# Side-chain replacements in a nanobody against a Planctomycetia protein

The binding site on the gamma-butyrobetaine hydroxylase-like N-terminal domain-containing protein from Planctomycetia poses a problem of mixed chemistry. Its strands carry hydrophobic side chains beside acidic and basic ones, so a binder must cover nonpolar surface without burying unpaired charges.

Target sequence: MALSLDRIEGTTMTPSAINRHDDIKQLQVVWPDGLDVMVSYRQVRLECHCAHCVDEWTGKPLLDPDTVPLDVAIEKLELRGNYAIKISWTDGHDTGLYTWTRLAEITRNDDSSTI

Starting nanobody (VHH): QVQLVESGGGLVQAGGSLRLSCAASGRTSSIYAMGWFRQAPGKEREIVGAIRWSDGSTYYADSVRGRVTISRDYAQNTVYLQMNSLKPEDTAVYYCAATDIVLDLNEPNLRFMQYWGQGTQVTVSS

Residues are numbered sequentially along each chain, not by an antibody scheme. All structures and the effects of all replacements are inferred from computational prediction rather than measured.

Step 1. The binder's CDR3 loop receives V102D and Q114R. V102 lies against target K76 and E78 and forms backbone hydrogen bonds with L77 and L79, while Q114 grazes target I18, N19 and R20. If we introduce both replacements, we see tighter predicted binding, and both are kept. D102 retains the backbone bonds and adds a salt bridge to K76, despite the like charge of nearby E78. R114 rests on N19 and hydrogen-bonds to the R20 backbone. Binder Y32 and I101 also gain contact with K76 and L79, respectively. Either new polar link could explain the gain.

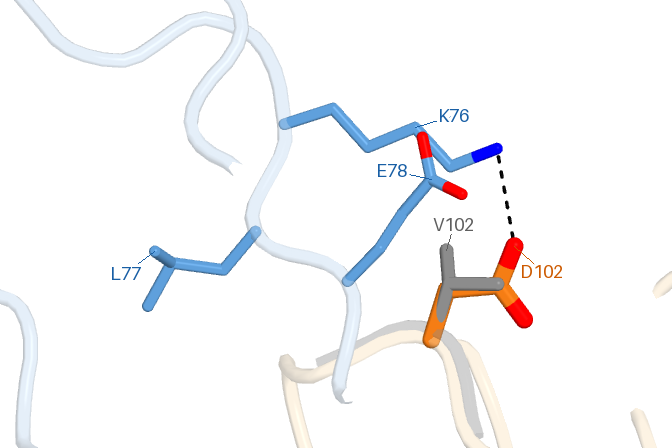
V102D beside target K76, L77 and E78, with the old side chain gray, the new one orange and target residues blue. Here and below, any dashes link polar atoms that lie close in one sampled model; only those that persist from model to model count as bonds in the text.

Step 2. Y32S, in CDR1, removes the ring lying against target K76, and R114A shortens the side chain that reaches target N19 and R20. The pair weakens predicted binding and is discarded. S32 makes no lasting contact, and A114 only brushes N19. The lost packing and hydrogen bond probably outweigh new contacts from binder D100 and I101 to target R20 and I18.

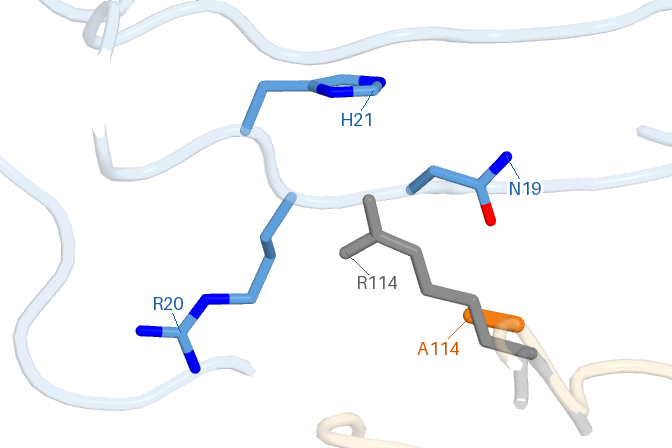
R114A beside target N19, R20 and H21.

Step 3. Y32W enlarges the ring at target K76, and N109L replaces a CDR3 amide resting on target L79. With these replacements, modelled binding comes out far weaker than for the best design so far, and neither is kept. The binder cannot be placed reliably, so its contacts are unknown. Leucine should suit L79 chemically, which casts suspicion on the bulky tryptophan, but the effects are not separated.

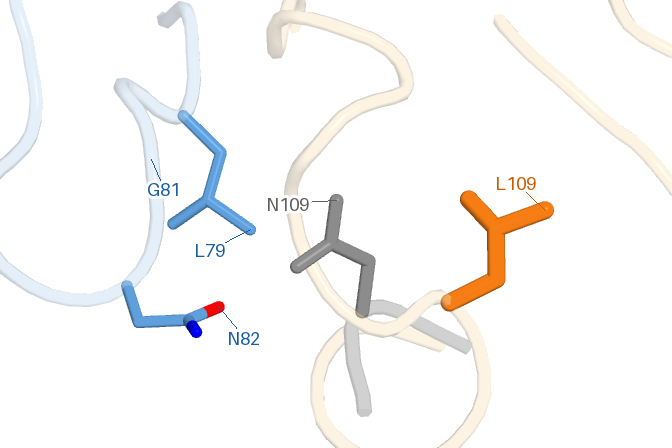
N109L overlaid on the earlier design's pose, with target L79, G81 and N82.

Step 4. Y32P and N109K alter the same neighbors of target K76 and L79. If we introduce them, the prediction is much looser binding, so both are dropped. No dependable pose emerges. Proline may distort CDR1, and lysine may bring an unwelcome charge to the nonpolar L79.

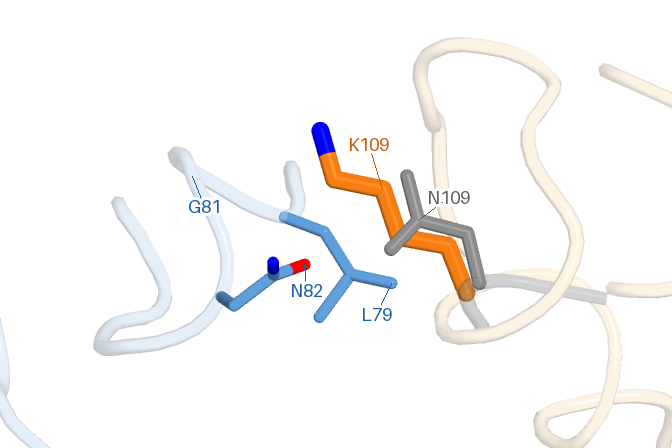
N109K near target L79, G81 and N82.

Step 5. S30H, L103G and N109F are made together. S30, in CDR1, has no stable partner, whereas L103 and N109 both lean on target L79. The combination improves predicted binding and is carried forward. F109 lies against L79, G103 hardly meets it, and H30 grazes target R20 and D22. Binder P108 gains contact with target N82, while D102 stops packing against E78. The phenyl ring plausibly covers L79 better than an amide, and glycine may let the loop settle, though no replacement can be credited alone.

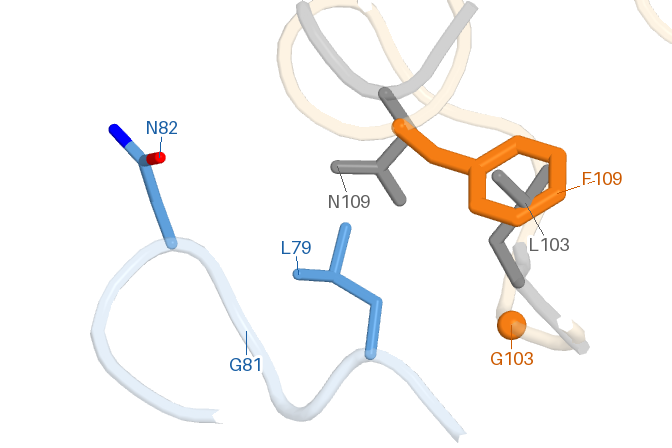
N109F and L103G with target L79, G81 and N82.

Step 6. D100E lengthens a CDR3 acid that by now only skims target R20 and L77. With this replacement, computed binding comes out stronger than for the best design so far, and it is retained. E100 packs against R20, and binder I101 trades contact with target E78 for I85. The extra methylene probably supplies useful reach, although no salt bridge to R20 is seen.

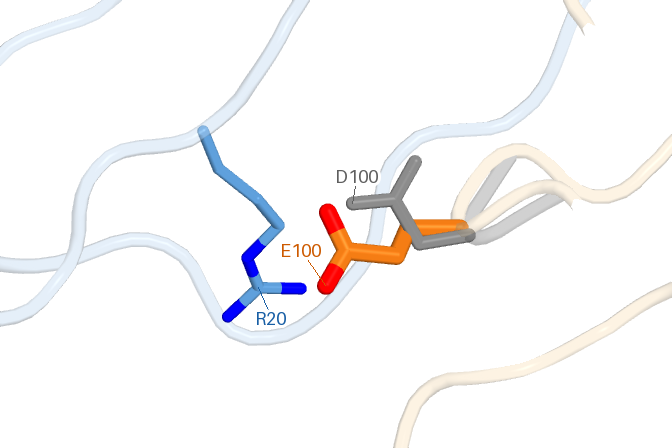
D100E beside target R20.

Step 7. R27A, R111G and R114I remove three binder arginines. R27 and R111 lightly touch target D23 and S16, respectively, while R114 engages N19 and the R20 backbone. If we introduce all three, we see far looser predicted binding, and the arginines stay. The pose is too uncertain to read. Isoleucine cannot supply the side-chain hydrogen bond of R114, but the loss of positive charge may also matter.

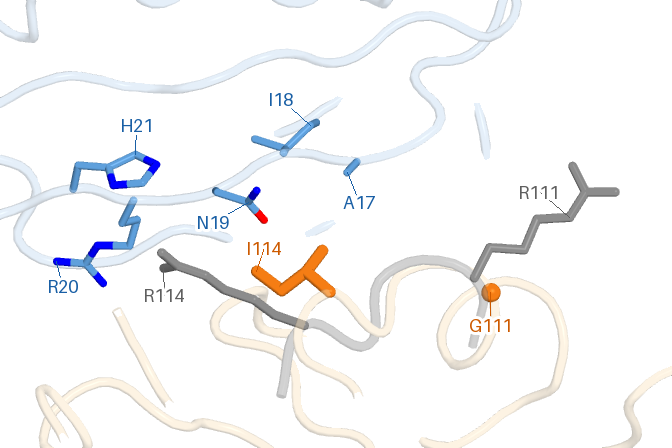
R114I and R111G along target A17 through H21.

Step 8. R27K and R114K preserve the charge of the arginines near target D23 and at N19 and R20. The pair greatly weakens modelled binding and is rejected. K27 has no persistent contact, yet K114 keeps both the packing and the hydrogen bond, and binder I101 regains target E78. These small contact changes do not explain so large a decline.

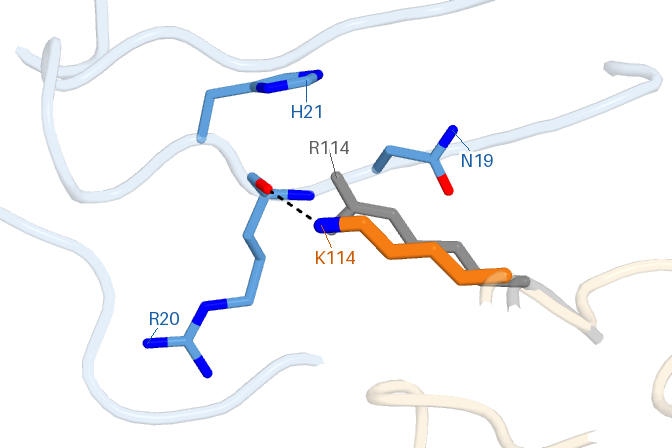
R114K beside target N19, R20 and H21.

Step 9. A33S in CDR1 and L110F in CDR3 change residues with no regular contact with the target. With both, predicted binding comes out stronger than for the best design so far, and they are adopted. Neither new side chain engages the target consistently. An effect on loop shape is possible, but the contacts offer no explanation.

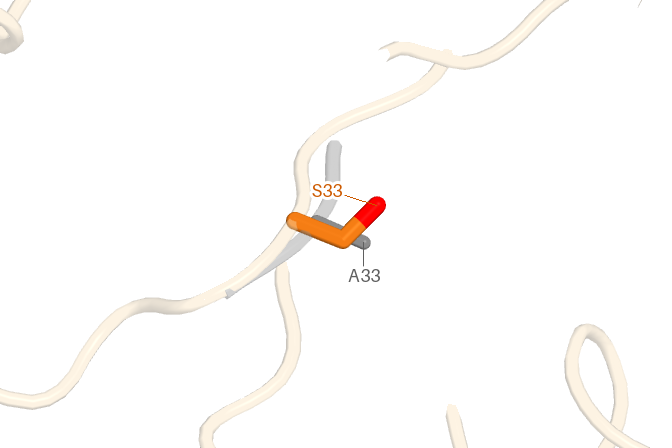
A33S, with no target residue close enough to be drawn.

Step 10. I101K and F112Y add polar groups to CDR3. I101 sits against target L77, L79 and I85, and F112 against target A17, I18, L79 and W100. If we introduce the pair, much looser binding is predicted, and it is set aside. No trustworthy pose is found. Burying a charge or a hydroxyl among these nonpolar residues is probably costly.

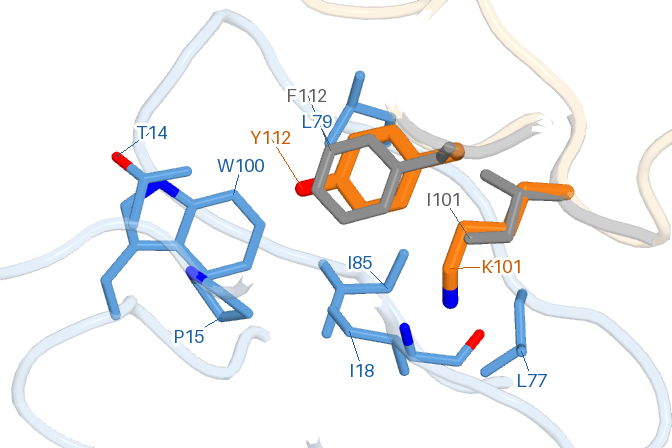
F112Y and I101K overlaid on the earlier design's pose, with target residues including I18, L77, L79, I85 and W100.

Step 11. D102E, R111Q and R114K are combined. D102 forms the salt bridge to target K76, R111 grazes target T14, S16 and N82, and R114 holds N19 and R20. The set sharply weakens computed binding and is not kept. E102 retains the backbone bonds but loses the salt bridge and presses against the like-charged E78. K114 still meets N19 but here lacks the hydrogen bond, and Q111 skims T14 and S16. The lost polar links are a likely cause, although lysine at 114 also accompanies a decline in step 8 with its bond intact.

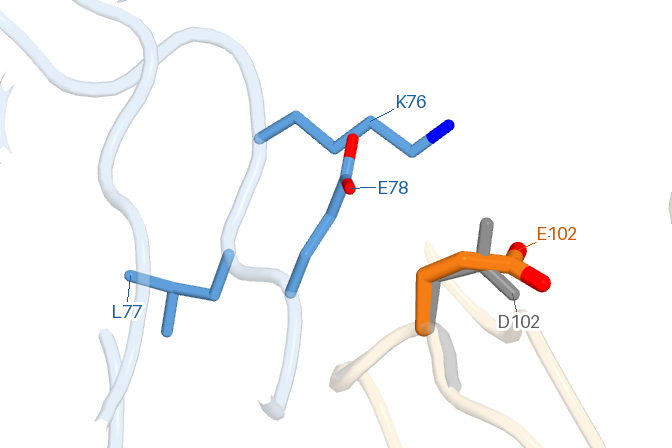
D102E beside target K76, L77 and E78.

Step 12. R114H alone replaces the arginine that lies on target N19 and bonds to the R20 backbone. With histidine, predicted binding comes out weaker than for the best design so far, so arginine remains. H114 hydrogen-bonds to N19 and the I18 backbone instead, and binder F112 loses contact with target W100. The shorter side chain may make its bonds at the expense of neighboring hydrophobic packing.

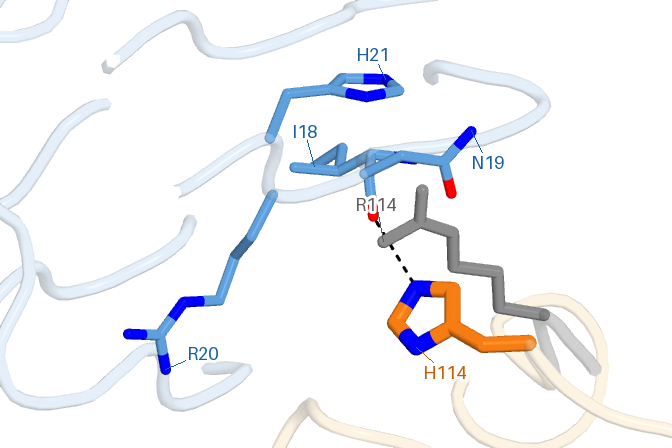
R114H with target I18, N19, R20 and H21.

Step 13. D102Y replaces the acid paired with target K76, and G103Q adds a side chain where glycine scarcely reaches target L79. If we introduce both, modelled binding is far looser, and neither is retained. The binder's position is unresolved. Tyrosine cannot form the salt bridge, and added bulk at either position may disrupt backbone pairing with L77 and L79.

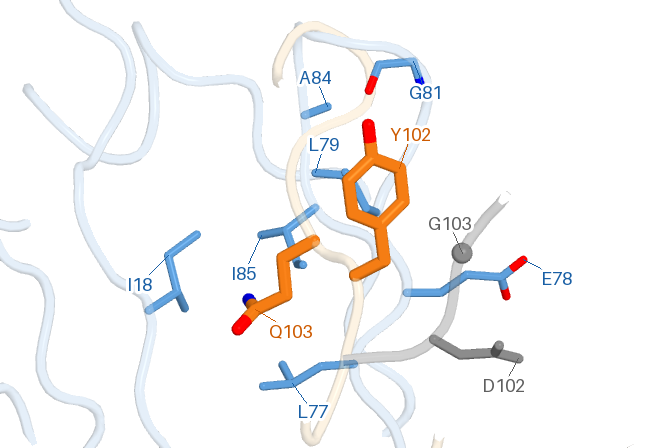
D102Y and G103Q overlaid on the earlier design's pose, with target residues including L77, E78 and L79.

Step 14. I101Y and F112M reshape the residues covering target L77, L79 and I85, and A17, I18, L79 and W100, respectively. The pair greatly weakens predicted binding and is discarded. Without a reliable pose, the cause is conjecture: tyrosine may be too large for the space isoleucine fills, and flexible methionine may cover less surface than a phenyl ring.

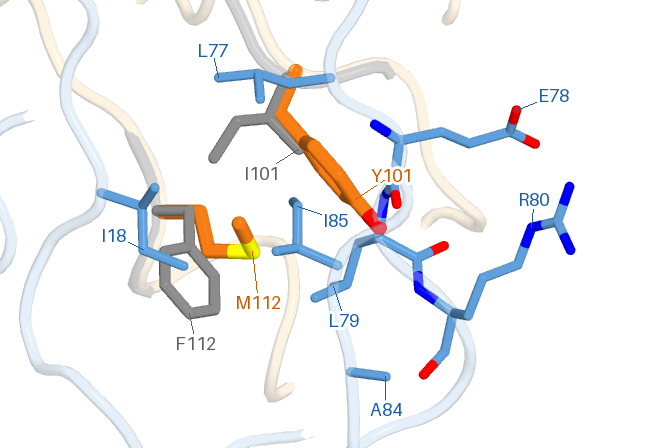
I101Y and F112M overlaid on the earlier design's pose, with target residues including I18, L77, L79 and I85.

Step 15. R114Q restores the starting residue where arginine contacts target N19 and the R20 backbone. With glutamine, computed binding comes out weaker than for the best design so far, and the replacement is dropped. Q114 only brushes N19 and R20 and makes no hydrogen bond. This single change shows that arginine contributes in its own right, probably through its reach and its guanidinium hydrogen-bond donors.

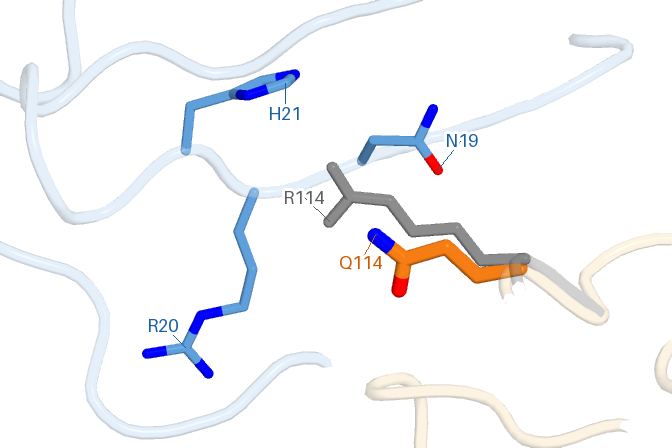
R114Q beside target N19, R20 and H21.

The best design overall comes from step 9 and carries S30H, A33S, D100E, V102D, L103G, N109F, L110F and Q114R. Its predicted binding is far stronger than that of the starting nanobody, and its interface is modelled with confidence.

Final sequence: QVQLVESGGGLVQAGGSLRLSCAASGRTSHIYSMGWFRQAPGKEREIVGAIRWSDGSTYYADSVRGRVTISRDYAQNTVYLQMNSLKPEDTAVYYCAATEIDGDLNEPFFRFMRYWGQGTQVTVSS

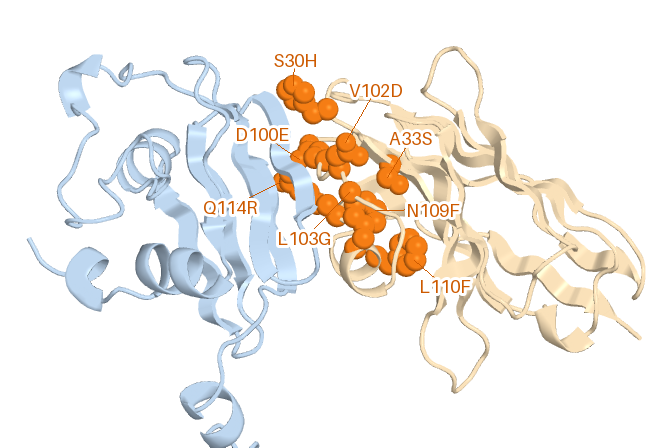
The final complex, with the target pale blue, the binder pale orange and side chains that differ from the start as orange spheres.

For this target, the predictions favor a CDR3 with a hydrophobic center and polar anchors around it. Binder I101, F109 and F112 surround target L79, with I101 extending to L77 and I85, and F112 to A17, I18 and W100. A short acid at binder position 102 pairs with target K76 while its backbone bonds to L77 and L79, and glutamate at 100 reaches target R20 better than aspartate. At binder position 114, which meets target N19 and the R20 backbone, arginine is preferred to histidine and glutamine. Binder H30, Y32 and P108 add packing against target R20, K76 and N82, respectively.

The predictions disfavor variants that make 101 and 112 more polar or reshape them, enlarge 102 and 103, or replace Y32 or R114, even when charge is conserved. Only the preferences at 100 and 114 rest on single replacements; the others are inferred from changes made in combination.